Engineer: A histidine in a loop of our target, a DUF2442 domain-containing protein from Geobacteraceae, meets both chains of the starting antibody Fv.

Target: MYWDVISATVTNHLEFSVTFADGLSGRVKLLPTHLHGVFAPLGDPDMFNRLQVSDGFVSWPGNIDLAPDAMYEAIRRDGEWLLD

Starting Fv: VH: EVQLVESGGGLVQPGGSLRLSCAASGFTFSDYLMHWVRQAPGKGLEWVASIYAPVDWTSYADSVKGRFTISADTSKNTAYLQMNSLRAEDTAVYYCAREDYERSPNRVTSFLDYWGQGTLVTVSS VL: DIQMTQSPSSLSASVGDRVTITCRASQSNVKDVAWYQQKPGKAPKLLIYSYNTRPSGVPSRFSGSRSGTDFTLTISSLQPEDFATYYCQQSQMGRLTFGQGTKVEIK

What surrounds that histidine?

Analyst: Target H36 lies against heavy V108 and S110 and light D32 and S91, numbering sequentially along each chain. The heavy chain also covers the adjoining target stretch, G37 to P41. All structures and outcomes here are computed predictions about the interface, not measurements.

Engineer: For the first round, is the Fv a worse binder with heavy P54H and N106K?

Analyst: No, it is predicted to bind better, and this becomes the current lead. In CDR-H2, H54 rests against target G62, which proline only grazed. In CDR-H3, K106 trades contact with target W81 and a backbone hydrogen bond to D84 for contact with L83 and a backbone bond to H34. Longer reach may help at either position, but neither mutation can take sole credit.

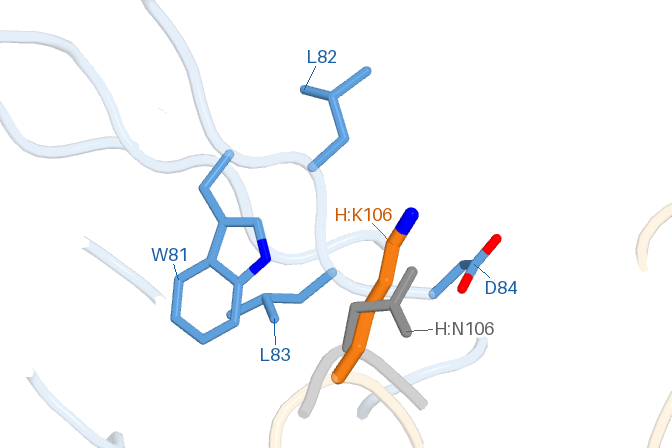
Heavy N106K, with the old side chain gray, the new one orange and target W81 to D84 blue. These views use one predicted model apiece and draw its polar contacts as dashes; the discussion ignores those that don't recur across predictions.

Engineer: Would adding heavy L33Q and R103Y improve on the current lead?

Analyst: No, a large predicted setback, with no reliable bound structure. In the lead, heavy L33 covers target G37, while heavy R103 lies against target F39 and holds D65 through a salt bridge and a bond to its backbone. Glutamine makes a nonpolar contact polar and tyrosine removes the charge, so either could be responsible.

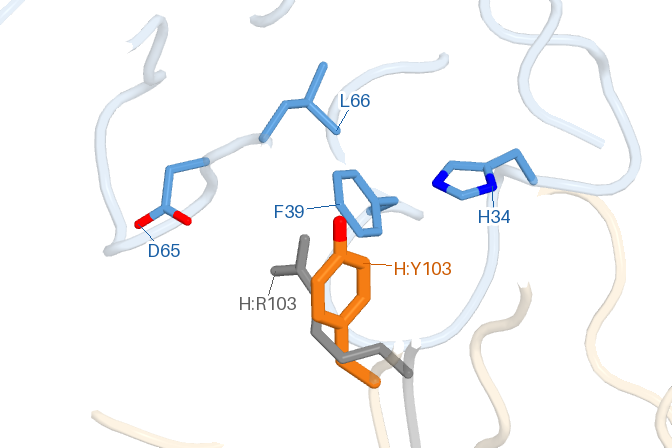
Heavy R103Y beside target H34, F39, D65 and L66.

Engineer: What happens if I introduce heavy L33Y and V108T?

Analyst: Predicted binding falls sharply, and the variant cannot be placed with confidence. Heavy V108 normally nestles among target H34, H36 and F39, where threonine would put a hydroxyl in place of a methyl. Tyrosine may also be too bulky against target G37.

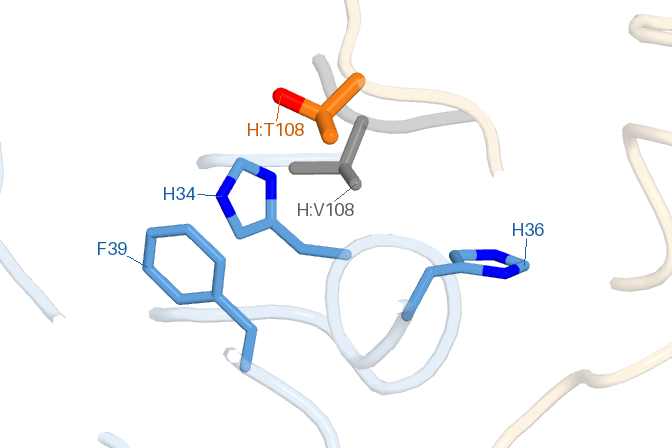
Heavy V108T laid onto the earlier design's pose, with target H34, H36 and F39.

Engineer: Is binding worse after heavy Y52P and light G94R?

Analyst: Yes, it is predicted to be far worse, with an uncertain pose. Proline removes the heavy Y52 ring that spans target V38, P41 and G62, along with its hydrogen bond to the G62 backbone. Light G94 just brushes target L35 and A40, and may have no room for arginine.

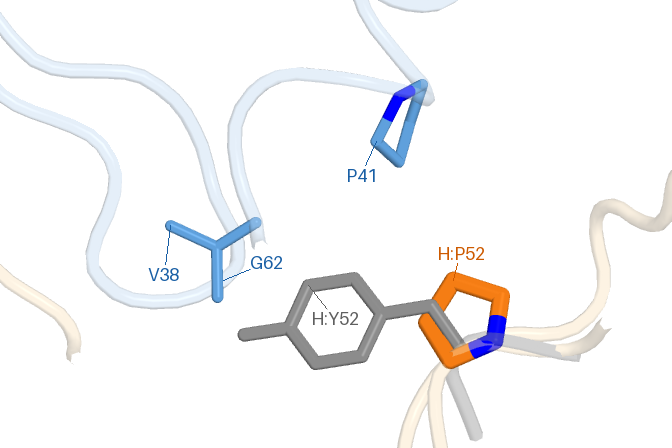
Heavy Y52P overlaid on the earlier design's pose, with target V38, P41 and G62.

Engineer: Would switching to heavy P105E with light G94D improve our hit?

Analyst: No, the prediction is a major setback. Heavy P105 sat against target A70, whereas glutamate only skims W81 and L83, and light D94 finds no steady partner. Light M93 also loses its backbone bond to target L35, and light D32 its packing against H36. The new charges seem to unsettle their surroundings.

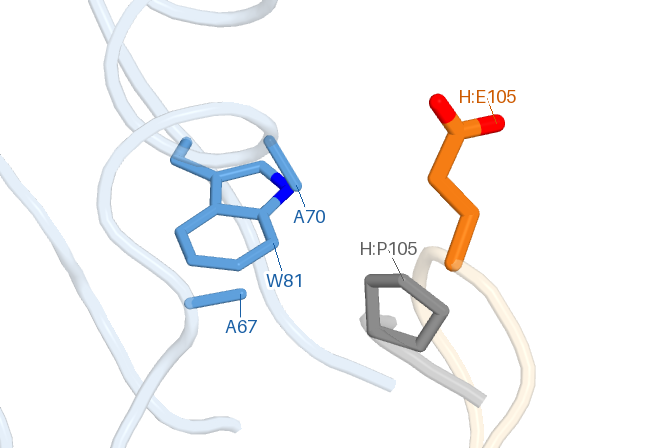
Heavy P105E near target A67, A70 and W81.

Engineer: Suppose I make heavy L33R and K106Y. How does binding respond?

Analyst: It is expected to drop steeply, and no dependable pose emerges. Arginine brings a long, charged side chain to the leucine's spot on target G37. Tyrosine might also fit poorly where heavy K106 meets target H34 and L83.

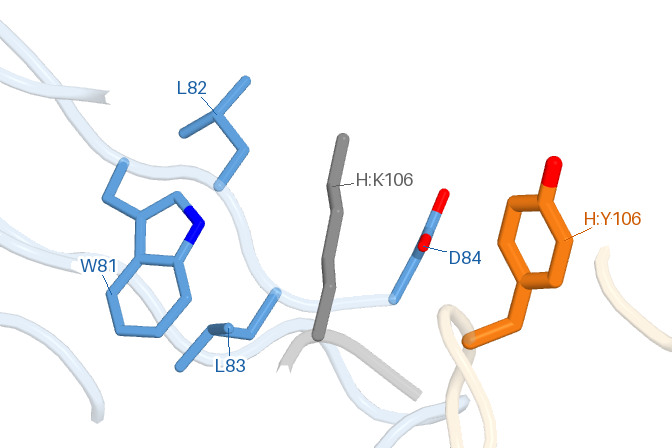
Heavy K106Y laid onto the earlier design's pose, with target W81 to D84.

Engineer: Do light N29D and M93G make a worse binder than the current lead?

Analyst: No, predicted binding is better, so both join heavy P54H and N106K in the lead. Light D29 still touches target T33. Light G93 gives up methionine's contacts with target P32, L35 and G43 but keeps the backbone bond to L35. Meanwhile, heavy K106 gains a backbone bond with target D84, and light Q92 reaches H36. Glycine may let CDR-L3 settle differently, though the aspartate could contribute too.

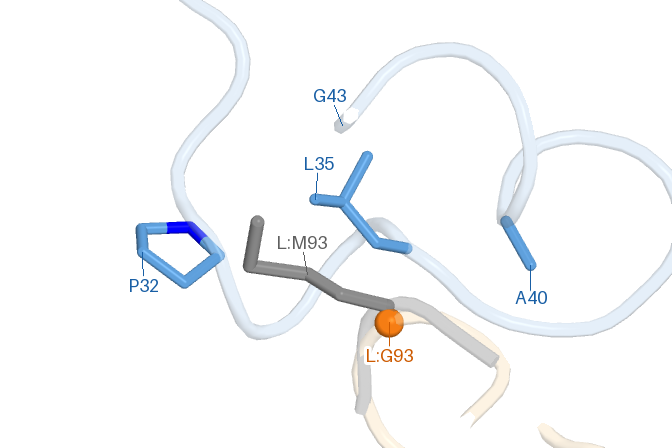
Light M93G beside target P32, L35, A40 and G43.

Engineer: Would heavy L33F with Y52H be an improvement on that?

Analyst: No, a large computed setback, without a trustworthy pose. Histidine probably cannot match tyrosine's reach to the target G62 backbone, and phenylalanine, although nonpolar like leucine, may crowd target G37.

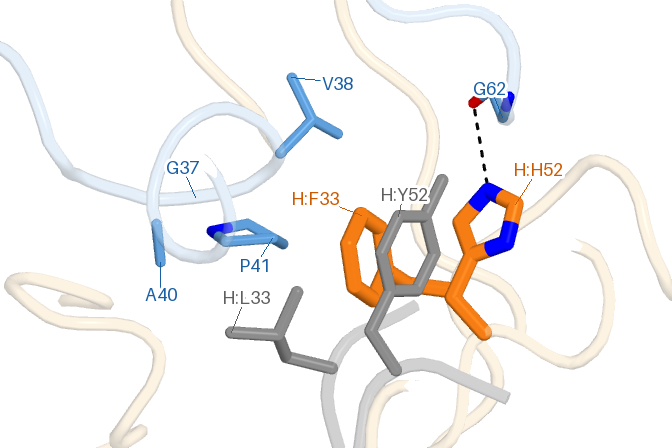
Heavy Y52H and L33F with target G37, V38, P41 and G62.

Engineer: What do heavy R103Y and light Q92W do to binding?

Analyst: They lower it greatly in the prediction. Heavy Y103 still lies against target F39 but loses both the salt bridge and the hydrogen bond to D65, suggesting that packing alone is insufficient there. Light W92 keeps target P32 and T33 but lets go of H36, which also loses its hydrogen bond from light S91.

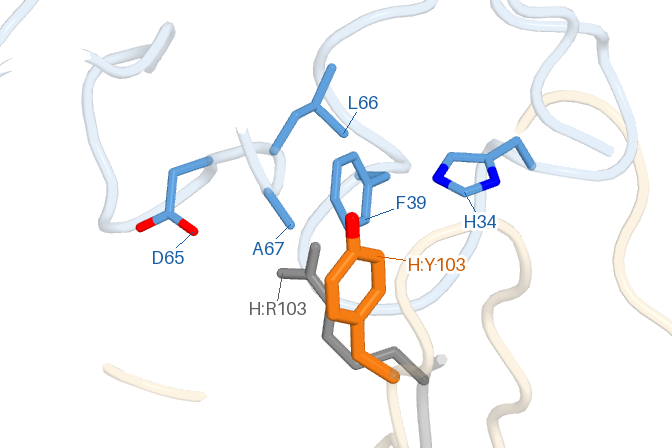
Heavy R103Y among target H34, F39, D65, L66 and A67.

Engineer: Is the Fv worse with heavy K106N and light Q92L?

Analyst: Yes, modelled binding is much worse. The restored heavy N106 returns to target W81, giving up H34, L83 and D84. Light L92 touches only target T33, and light D32 stops packing against H36. A new backbone bond between light G94 and target L35 apparently cannot compensate.

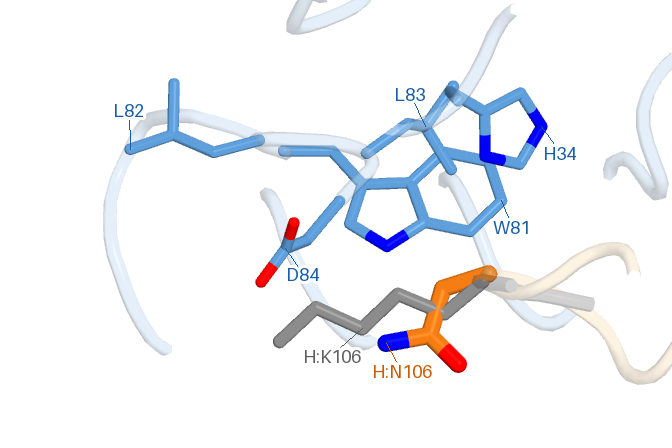
Heavy K106N with target H34 and W81 to D84.

Engineer: Would the variant with heavy V108Q and light D32E make a better lead?

Analyst: No, it is a severe predicted setback, and its placement is unresolved. Both mutations alter neighbors of target H36. Glutamine is longer and more polar than heavy V108, while glutamate's extra carbon could misalign the hydrogen bond that light D32 makes to the histidine.

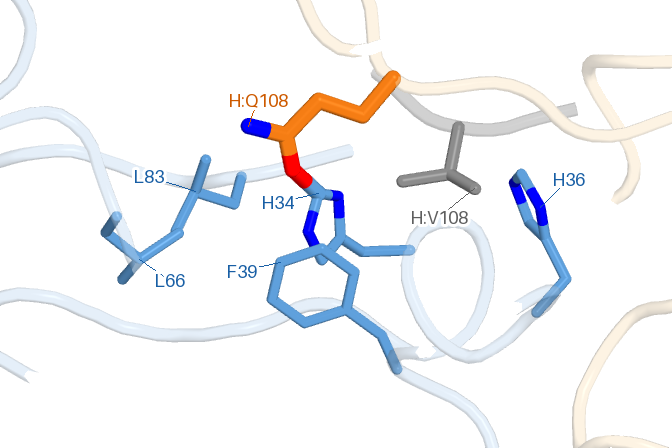
Heavy V108Q near target H34, H36, F39, L66 and L83.

Engineer: If I introduce heavy Y52W and V108I, what happens?

Analyst: Computed binding decreases sharply, with no convincing pose to inspect. Both mutations keep the general chemistry but add bulk, and tryptophan lacks the hydroxyl that likely bonds to target G62. At least one position seems sensitive to exact shape.

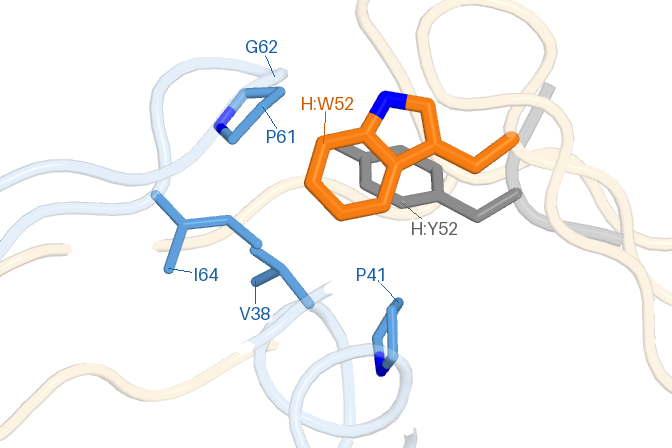
Heavy Y52W beside target V38, P41, P61, G62 and I64.

Engineer: Does it bind worse with light K31N and Q92K?

Analyst: Yes, far worse by prediction. Light position 31 exchanges a faint contact with target D84 for one with T33. Light K92 retains target P32 and T33 but loses H36, as tryptophan and leucine did. That may matter, but light S91 and G94 gain backbone bonds, so the contacts don't fully explain the drop.

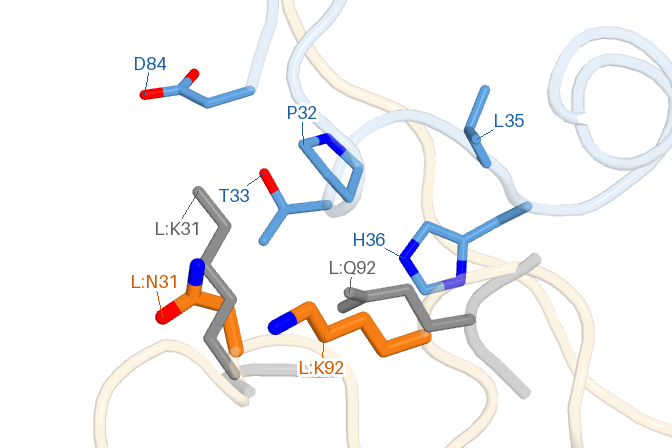
Light Q92K and K31N with target P32, T33, H36 and D84.

Engineer: Would heavy P105E plus S110F improve our hit?

Analyst: No, a large setback is predicted. Heavy F110 presses against target H36, G37 and F39, where serine made little contact. However, G37 loses its hydrogen bond from heavy E99 and its contact with heavy Y101, so the ring may be displacing them. Heavy E105 also gives up most of proline's contact with target A70 and W81.

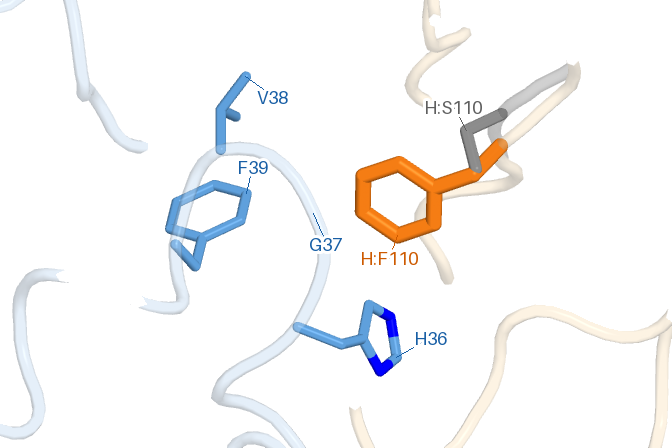
Heavy S110F with target H36 to F39, the old binder laid onto the new pose.

Engineer: What happens to binding with heavy S110A and light S91N?

Analyst: It is predicted to stay about level, so the lead is unchanged. Heavy A110 rests against target H36, and light N91 preserves the hydrogen bond to it, although heavy K106 loses its backbone bond with target D84. Modest changes that keep the histidine's partners appear tolerable.

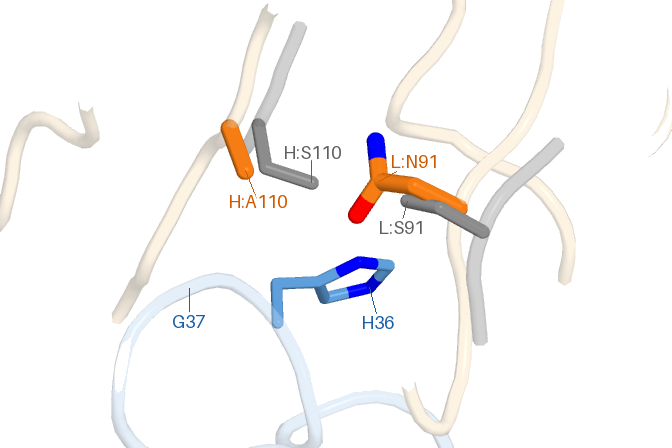
Light S91N and heavy S110A beside target H36 and G37.

Engineer: Is it a worse binder after heavy L33F and K106G?

Analyst: Yes, it is expected to bind much worse, and the pose is unreliable. Phenylalanine again may crowd target G37. Glycine removes the side chain next to target L83 and could loosen the CDR-H3 backbone that bonds to target H34 and D84.

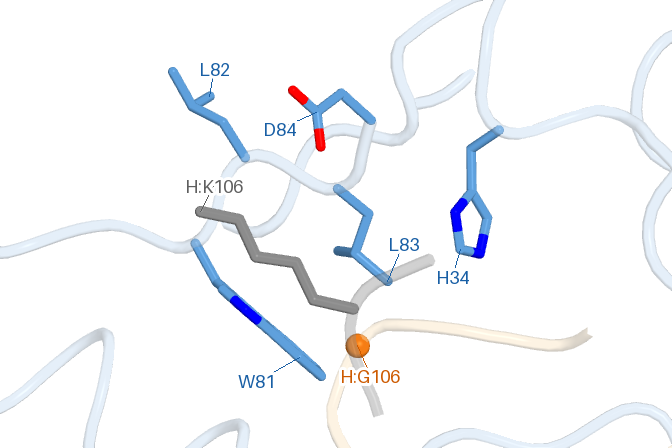
Heavy K106G near target H34 and W81 to D84.

Engineer: Would we gain by moving to heavy E99Q with light G94D?

Analyst: No, that is a major predicted setback, with no well-defined complex. Heavy E99 hydrogen-bonds to the target G37 backbone, and neutral glutamine may be a poorer acceptor. Light D94 would also put a charge near the nonpolar target residues L35 and A40.

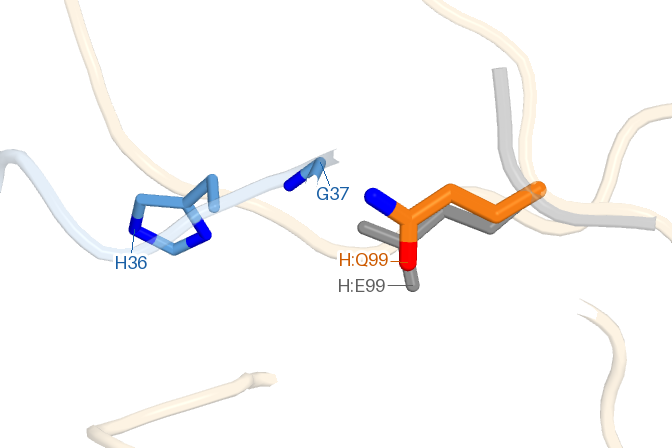
Heavy E99Q laid onto the earlier design's pose, with target H36 and G37.

Engineer: Which design comes out best overall?

Analyst: The one carrying heavy P54H and N106K with light N29D and M93G. It is predicted to bind far better than the starting Fv, and its confidently modelled interface includes a salt bridge from heavy R107 to target D84.

Final Fv: VH: EVQLVESGGGLVQPGGSLRLSCAASGFTFSDYLMHWVRQAPGKGLEWVASIYAHVDWTSYADSVKGRFTISADTSKNTAYLQMNSLRAEDTAVYYCAREDYERSPKRVTSFLDYWGQGTLVTVSS VL: DIQMTQSPSSLSASVGDRVTITCRASQSDVKDVAWYQQKPGKAPKLLIYSYNTRPSGVPSRFSGSRSGTDFTLTISSLQPEDFATYYCQQSQGGRLTFGQGTKVEIK

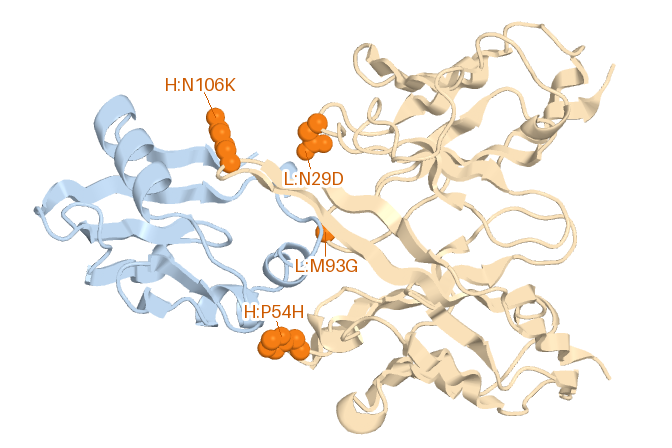
The final complex, with the target pale blue, the binder pale orange and side chains that differ from the start as orange spheres.

Engineer: So what does this target want from a binder?

Analyst: The predictions favor a close fit around target H36 and G37. That means compact, nonpolar heavy V108, a small residue at heavy 110, hydrogen-bonding side chains at light 32 and 91, and glutamine at light 92, with heavy L33, E99 and Y101 meeting the glycine. On the flanks, they favor heavy Y52 across target V38, P41 and G62, and positively charged heavy R103 at target D65. They also favor heavy H54 together with K106, and light D29 together with G93, keeping the backbone bond to target L35.

Because the mutations come in pairs, individual preferences remain inferences. Still, the predictions argue against rings or polar groups at heavy 33, extra bulk at heavy 108 or 110, glutamate at heavy 105 and charge at light 94. They favor preserving the hydrogen bonds to the target's loops over adding larger side chains.